# Side-chain edits at a nanobody interface with mouse cryptochrome-2

This site on the photolyase/cryptochrome alpha/beta domain of mouse cryptochrome-2 poses a problem of mixed chemistry. Aromatic and aliphatic side chains lie among charged ones on helices, strands and loops, so a binder must cover nonpolar surface without leaving buried polar groups unpaired.

Target sequence: ASSVHWFRKGLRLHDNPALLAAVRGARCVRCVYILDPWFAASSSVGINRWRFLLQSLEDLDTSLRKLNSRLFVVRGQPADVFPRLFKEWGVTRLTFEYDSEPFGKERDAAIMKMAKEAGVEVVTENSHTL

Starting nanobody (VHH): QWQLVESGGGLVQAGGSLRLSCTASGFAVSDAVLGWYRQTAGNEREWVALIDLNGDTDYADSVKGRFTISRDNAKNTVYLQMNSLKPEDTAVYYCTAFDPNEEEITLLYWGQGTPVTVSS

The two are predicted to dock like this:
Amino acid sequence: ASSVHWFRKGLRLHDNPALLAAVRGARCVRCVYILDPWFAASSSVGINRWRFLLQSLEDLDTSLRKLNSRLFVVRGQPADVFPRLFKEWGVTRLTFEYDSEPFGKERDAAIMKMAKEAGVEVVTENSHTL
Amino acid sequence: QWQLVESGGGLVQAGGSLRLSCTASGFAVSDAVLGWYRQTAGNEREWVALIDLNGDTDYADSVKGRFTISRDNAKNTVYLQMNSLKPEDTAVYYCTAFDPNEEEITLLYWGQGTPVTVSS
Repeated sequence: ASSVHWFRKGLRLHDNPALLAAVRGARCVRCVYILDPWFAASSSVGINRWRFLLQSLEDLDTSLRKLNSRLFVVRGQPADVFPRLFKEWGVTRLTFEYDSEPFGKERDAAIMKMAKEAGVEVVTENSHTL
Repeated sequence: QWQLVESGGGLVQAGGSLRLSCTASGFAVSDAVLGWYRQTAGNEREWVALIDLNGDTDYADSVKGRFTISRDNAKNTVYLQMNSLKPEDTAVYYCTAFDPNEEEITLLYWGQGTPVTVSS
């Protein structure tokens, strides 16, 4: 199995059931963060958001490198990025933490449909079980 | 190919000042989010300062009011002006850059570091 774990808000390795699902039975696991072009176009993003994002992503990448892995940061829209990654990496499994916000639910539903059509198994986990 | 080269480190007495420089090649500093980190022996790297694409800055509490990050787009260089230096500022200082416009993003580019020693 070639797994991709998609990091969004939960930029951490601990308490991450979706990440565990990516690792389970996989020959290869790649961790991906997708940087929204609107955010990356930059003049509208304040210093506090850059500070938080960069520190979080750097901490995450550092932790992944200690496990002989790394964080792949890809600029684009998820709907454009994932078809390319599925093909280029021969992905068979996609995992991510479920986003309960309405905006996130619509985005995630579109990606899950796309993954299903590409023959990619989707595993989602909710970190807010309470 | 992105490169960052720090300079300006050295030995300085407490209360003194030092200006670190970081010259970039392979990209324009105006297109990147730039920063400084530092590392003391046996510890993890500590964030010090950040300057964004708009020129807005932020600082770690331990250096706020004493350190100033700036950039000179014409020289493709970022600076860290360090005033009122204390012995606890002794560290290797690293320049960093993040280019949000790359399609496949290298998260942070790092310089090789420039050592700063503040004697009491």

All structures and binding outcomes here are computed predictions, not measurements. Residues are numbered sequentially along each chain, not by an antibody scheme. Each mutant is made by editing the template, the best binder so far.

## Mutant 1

Val33Leu with Leu108Phe is expected to improve binding. In CDR1, Leu33 keeps valine's contacts with target Trp50 and Leu54. In CDR3, Phe108 retains target Glu58 and also reaches Leu54. Fuller coverage of this helix may explain the gain, though neither edit is isolated. This mutant becomes the template.

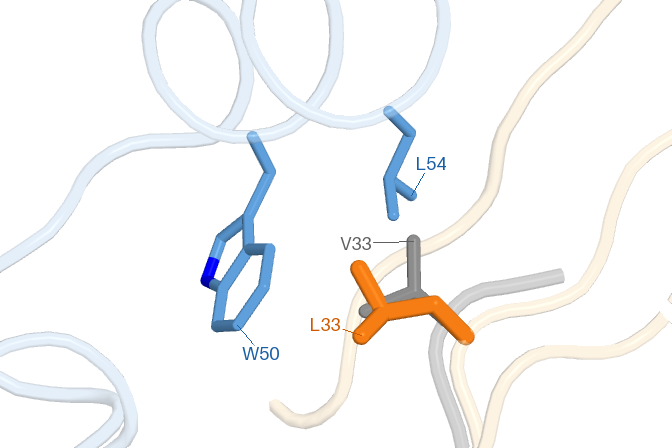
Val33Leu beside target Trp50 and Leu54, with the old side chain gray, the new one orange and target residues blue. Here and below, any dashes link polar atoms that lie close in one sampled model; the description keeps to bonds found in a majority of the models.

## Mutant 2

With Asn54Gln and Glu104Asp, predicted binding is on par with the template's. Gln54 in CDR2 rests against target Ser43, which asparagine only grazes. Asp104 gives up a salt bridge to target Arg84, but escapes the like charge of Glu88 and gains a backbone-mediated hydrogen bond with Arg75. These changes may cancel, and neither edit is kept.

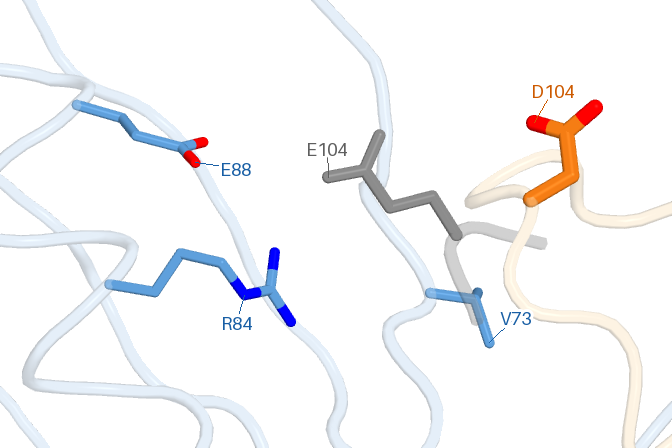
Glu104Asp with target Val73, Arg84 and Glu88.

## Mutant 3

Asn54Tyr and Pro100Glu: modelled binding deteriorates sharply. The template's Pro100 lies against target Ala40 and Trp50, where a flexible, charged glutamate plausibly fits poorly. The mutant cannot be placed reliably, however, and Tyr54 may contribute. The template stands.

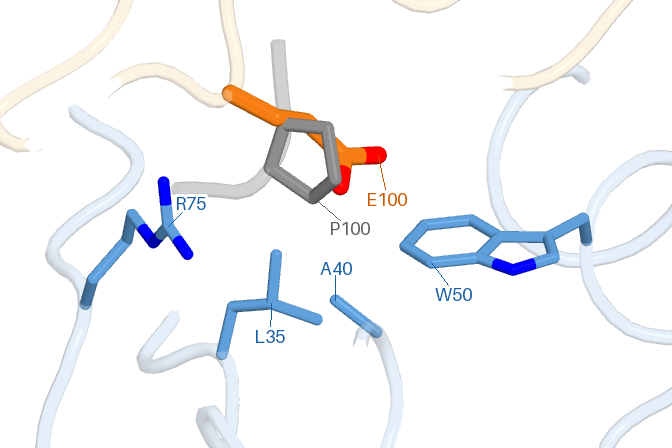
Pro100Glu with target Leu35, Ala40, Trp50 and Arg75.

## Mutant 4

Glu103Gly, Glu104Asp and Phe108Leu together are predicted to strengthen binding. Both binder glutamates surrender salt bridges to target Arg84. Gly103 also loses backbone pairing with target Arg75, while Asp104 gains a hydrogen bond there. The restored Leu108 keeps target Glu58 but not Leu54. Less negative charge near target Glu88, or a more flexible loop, may outweigh these losses. All three edits enter the template.

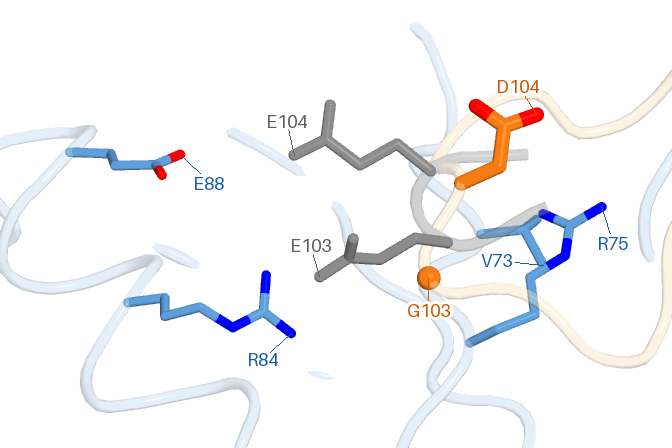
Glu103Gly and Glu104Asp with target Val73, Arg75, Arg84 and Glu88.

## Mutant 5

For Asp56Asn with Leu107Arg, computed binding is far weaker than the template's. Binder Leu107 nestles among target Leu57, Glu58, Asp61 and Val73, whereas arginine ends up beside target Arg70. Lost nonpolar packing and charge repulsion are likely costs, and Asn56 also largely withdraws from target Ile47. Both edits are dropped.

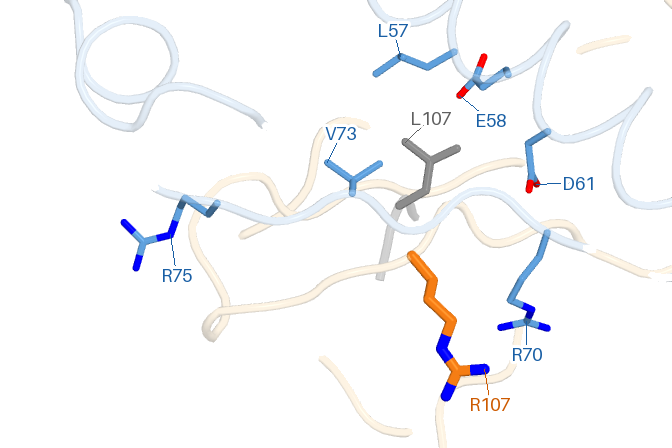
Leu107Arg with target Leu57, Glu58, Asp61, Arg70 and Val73.

## Mutant 6

Asp56Asn and Asp99Ala: predicted binding falls steeply. In the template, Asp56 touches target Ile47 and Asp99 has a backbone-mediated hydrogen bond with target Arg75. Both edits remove negative charge, but no dependable complex emerges to explain the loss. Neither is retained.

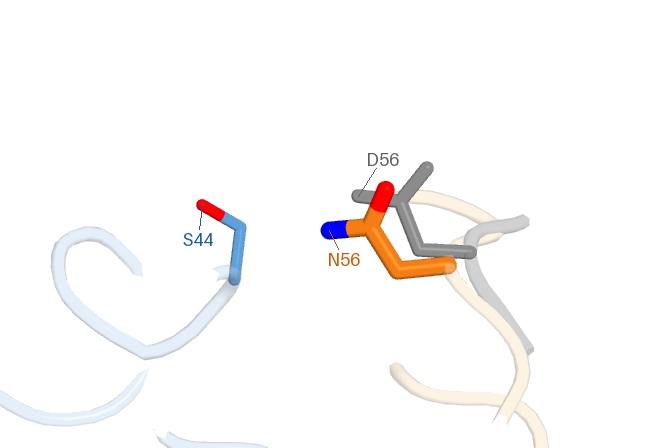
Asp56Asn near target Ser44, with the old binder laid onto the new pose.

## Mutant 7

Leu33Met with Phe98Tyr is expected to weaken binding greatly. The template's Leu33 meets target Trp50, and its Phe98 sits among target Leu35, Trp50, Leu54 and Arg75. Burying a hydroxyl there could be costly, although the mutant's placement is uncertain and methionine may share the blame. The template is unchanged.

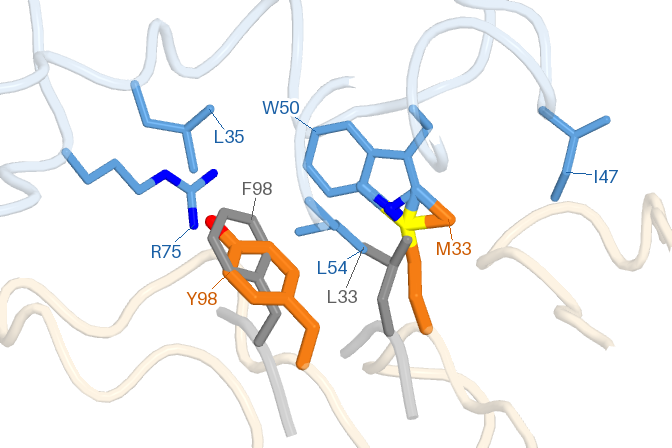
Leu33Met and Phe98Tyr with target Leu35, Trp50, Leu54 and Arg75.

## Mutant 8

With Asp52Phe and Thr106Gln, modelled binding is much weaker than the template's. Binder Asp52 lies against target Ile47, and binder Thr106 has a backbone-mediated hydrogen bond with target Arg75. Both replacements are larger and may crowd the interface, but their geometry is unresolved. Both are discarded.

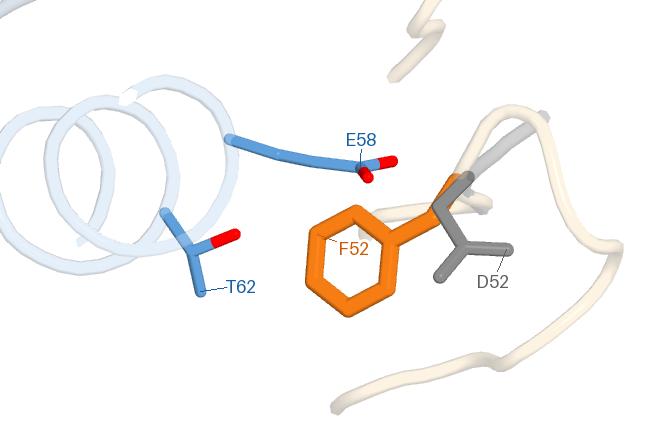
Asp52Phe near target Glu58 and Thr62, with the old binder laid onto the new pose.

## Mutant 9

Thr106Ser: predicted binding improves over the template. The binder shifts, and residue 106 trades its hydrogen bond with target Arg75 for backbone pairing with Val73, on a target strand. Binder Leu107 moves to target Arg70 and Phe72, while binder Leu108 takes over the patch around target Leu57 and Asp61. Framework Tyr37 gains a hydrogen bond to target Glu58, although binder Phe98 loses target Trp50.

Removing threonine's branching methyl appears to let CDR3 settle along the strand in a different register. This mutant becomes the template.

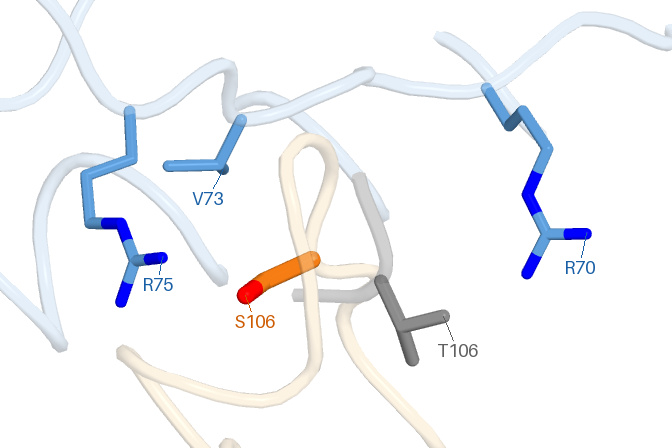
Thr106Ser with target Arg70, Val73 and Arg75.

## Mutant 10

Leu33Val with Leu108Arg is predicted to weaken binding severely. The template's Leu108 now contacts target Leu57, Glu58, Asp61 and Leu71. Arginine may suit this partly nonpolar patch poorly despite the nearby acids, and valine offers target Trp50 and Leu54 less surface. No reliable structure confirms either idea, and the template stands.

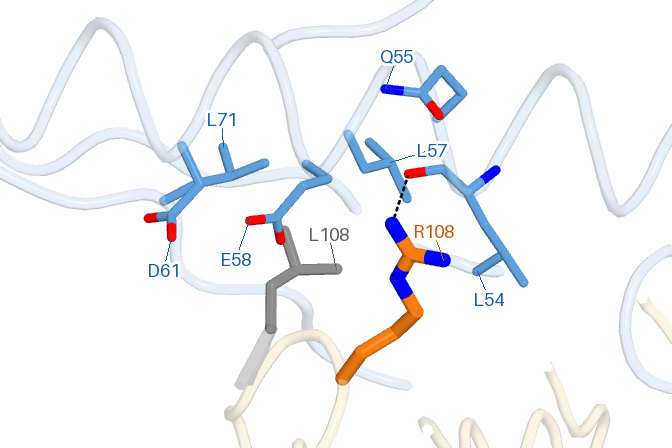
Leu108Arg with target Leu57, Glu58, Asp61 and Leu71.

## Mutant 11

For Leu107Tyr, computed binding is far below the template's. The leucine lies against target Arg70 and Phe72, whereas the tyrosine mutant finds no well-defined position. This lone edit suggests that a longer, rigid ring with a polar tip does not fit here. Leucine stays.

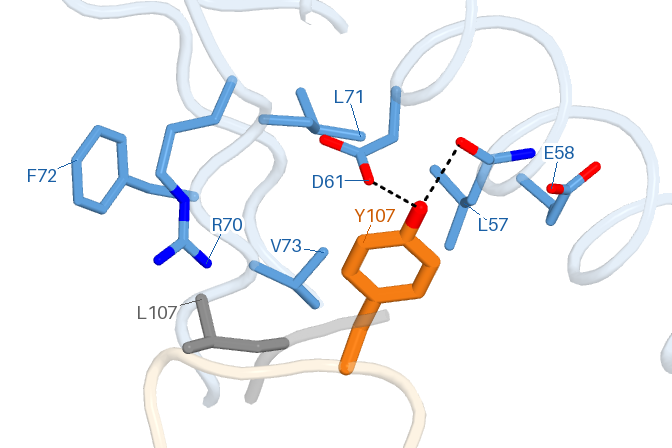
Leu107Tyr with target Arg70, Leu71, Phe72 and Val73.

## Mutant 12

Leu50Val, Asp104Phe and Ser106Leu: predicted binding probably declines. Backbone pairing persists, Phe104 adds target Val74, Val81 and Leu85, and Leu106 leans on target Val73 and Arg75. However, Val50 loses target Arg51, and binder Asp56 and Asp58 leave target Ile47. Losses in CDR2 may outweigh the new nonpolar contacts in CDR3. None of the edits is kept.

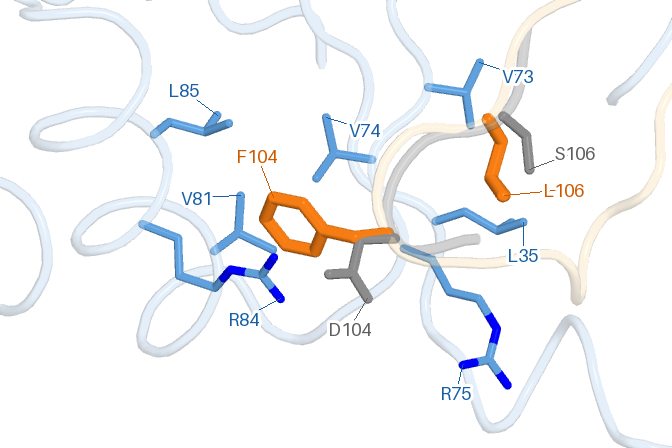
Asp104Phe and Ser106Leu with target Val73, Val74, Arg75, Val81, Arg84 and Leu85.

## Mutant 13

Asp58Trp is expected to weaken binding greatly. Binder Asp58 forms a salt bridge with target Arg51 and touches Ile47. A bulky, neutral indole cannot replace that charge pair, which may be why no convincing complex emerges. Aspartate stays.

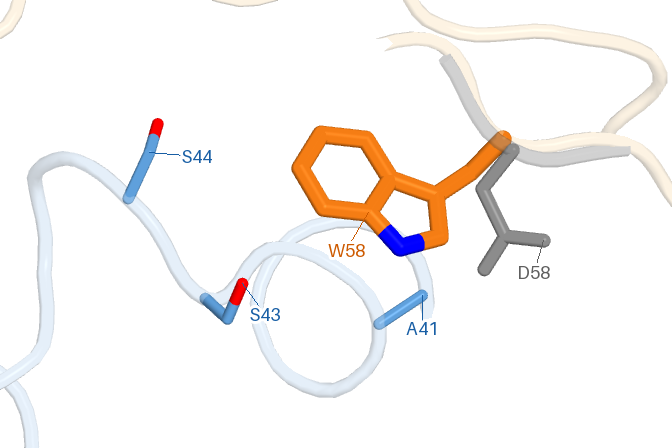
Asp58Trp near target Ala41, Ser43 and Ser44, with the old binder laid onto the new pose.

## Mutant 14

With Asp99Asn, Asp104Glu and Ser106Thr, modelled binding is far weaker than the template's. The binder shifts, Thr106 exchanges backbone pairing with target Val73 for a bond to Arg75, and framework Tyr37 leaves target Glu58. New bonds from Glu104 to target Arg84 and from Asn99 to target Arg75 apparently do not compensate. The result fits a preference for serine at 106 without isolating it, and the template stands.

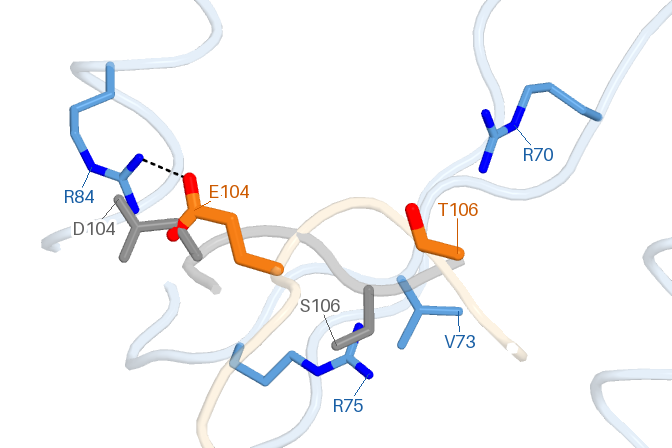
Asp104Glu and Ser106Thr with target Arg70, Val73, Arg75 and Arg84.

## Mutant 15

Leu33Ala and Gly103Tyr: computed binding drops sharply. Alanine probably cannot cover target Trp50 and Leu54 as leucine does. Gly103 only brushes target Arg75, so tyrosine might act by restricting the loop instead. The mutant's contacts are uncertain, and both edits are dropped.

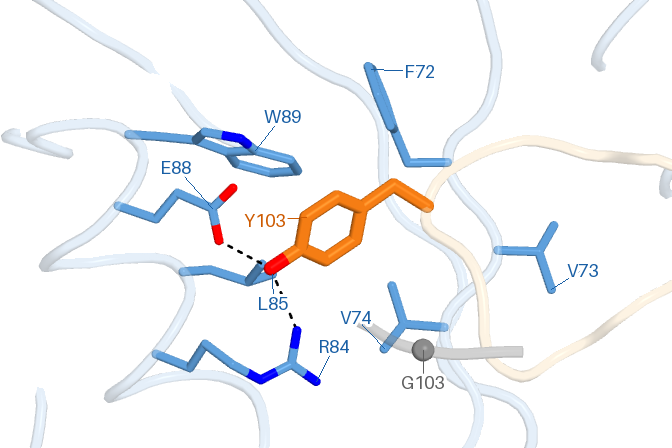
Gly103Tyr near target Phe72, Val74, Arg84 and Trp89, with the old binder laid onto the new pose.

## Mutant 16

Asn101Trp, Asp104Tyr and Leu108Gly are predicted to weaken binding severely. The template's Asn101 hydrogen-bonds to target Arg75 and the Ala40 backbone, and its Asp104 pairs with the Arg75 backbone. Large rings could disturb these bonds, while glycine removes the side chain covering target Leu57 and Leu71. The causes cannot be separated, no trustworthy structure results, and the template is unchanged.

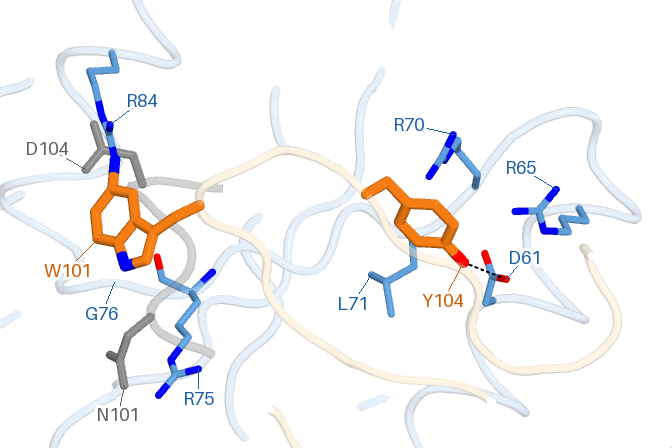
Asn101Trp and Asp104Tyr with target Asp61, Arg65, Arg75 and Arg84, with the old binder laid onto the new pose.

## Mutant 17

For Pro100Asp with Ser106Tyr, expected binding is far below the template's. As in mutant 3, an acid replaces the proline beside target Ala40 and Trp50, and the binder's position becomes uncertain. Tyrosine may also obstruct backbone pairing with target Val73. Neither edit is carried forward.

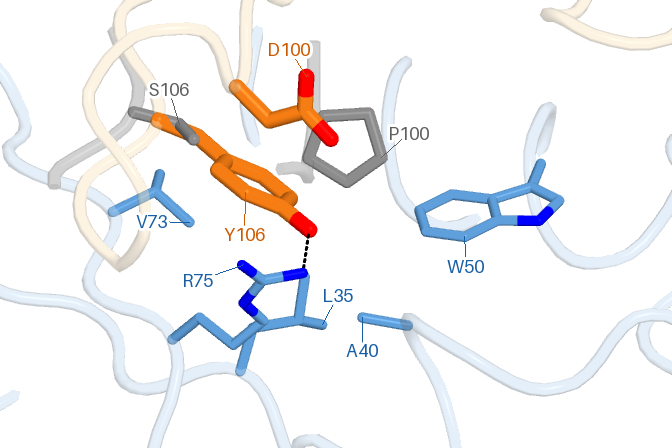
Pro100Asp and Ser106Tyr with target Ala40, Trp50, Val73 and Arg75.

## Mutant 18

Thr96His and Leu107Val: predicted binding deteriorates greatly. His96 preserves the hydrogen bond to target Glu58 and adds contact with Leu54, and Val107 still meets target Arg70 and Phe72. Packing is lost between binder Asp58 and target Arg51, and between binder Leu108 and target Glu58. These modest changes do not explain so large a drop. The template stands.

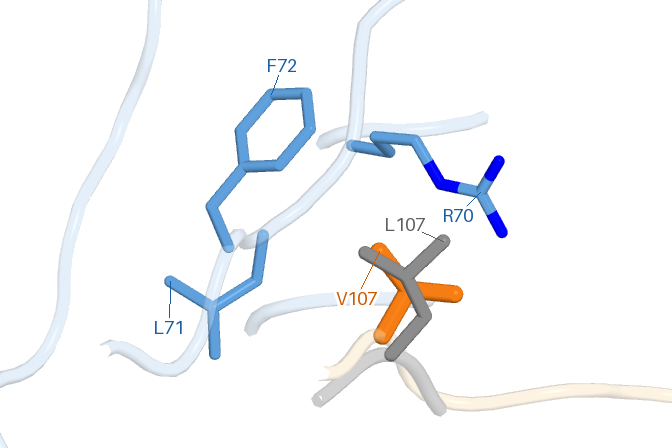
Leu107Val with target Arg70, Leu71 and Phe72.

## Mutant 19

Leu50Phe is expected to weaken binding sharply. Binder Leu50 fits against target Ile47 and Arg51. A rigid ring may crowd this helix face and the salt bridge to Arg51, though the mutant cannot be positioned with confidence. Leucine stays.

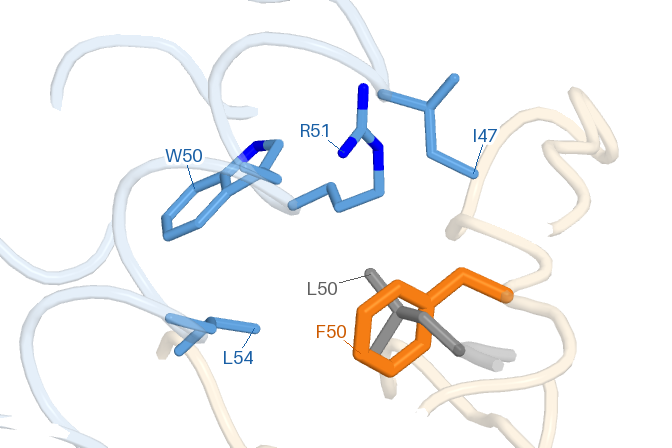
Leu50Phe with target Ile47, Trp50, Arg51 and Leu54.

## The resulting design

The best design is mutant 9, which differs from the start by Val33Leu, Glu103Gly, Glu104Asp and Thr106Ser. Its predicted binding is far stronger than the starting nanobody's, and its interface is modelled with confidence.

Final sequence: QWQLVESGGGLVQAGGSLRLSCTASGFAVSDALLGWYRQTAGNEREWVALIDLNGDTDYADSVKGRFTISRDNAKNTVYLQMNSLKPEDTAVYYCTAFDPNEGDISLLYWGQGTPVTVSS

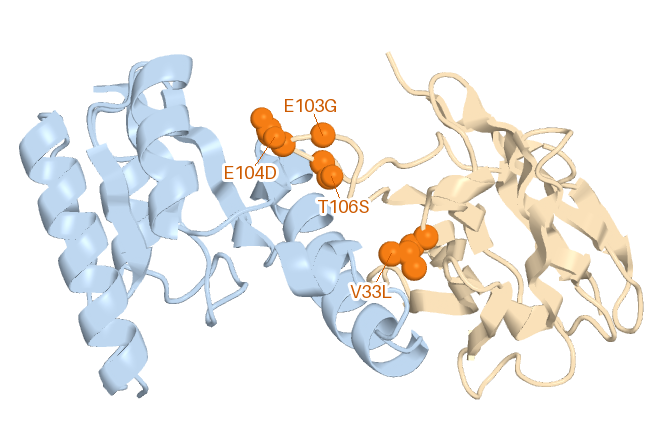
The final complex, with the target pale blue, the binder pale orange and side chains that differ from the start as orange spheres.

On the target surface around Ile47, Trp50 and Leu54, the predictions favor closely fitting nonpolar binder residues: leucines at 33 and 50, phenylalanine at 98 and proline at 100. Nearby target charges take polar partners, with binder Asp58 meeting target Arg51, binder Tyr37 and Thr96 meeting target Glu58, and binder Asn101 meeting target Arg75.

Along the target strand from Phe72 to Arg75, they favor backbone pairing through binder Asp104 and Ser106, in a loop with glycine at 103. Aliphatic side chains flank this pairing: binder Ile105 covers target Phe72, Val74 and Trp89, binder Leu107 covers target Arg70 and Phe72, and binder Leu108 covers target Leu57 and Leu71.

Single edits argue against aromatic replacements at binder positions 50, 58 and 107, and against threonine at 106. Combined edits argue less directly against acids at 100 and arginine at 107 or 108. Overall, the predictions favor preserving side-chain fit and backbone pairing over adding bulk or a salt bridge to target Arg84.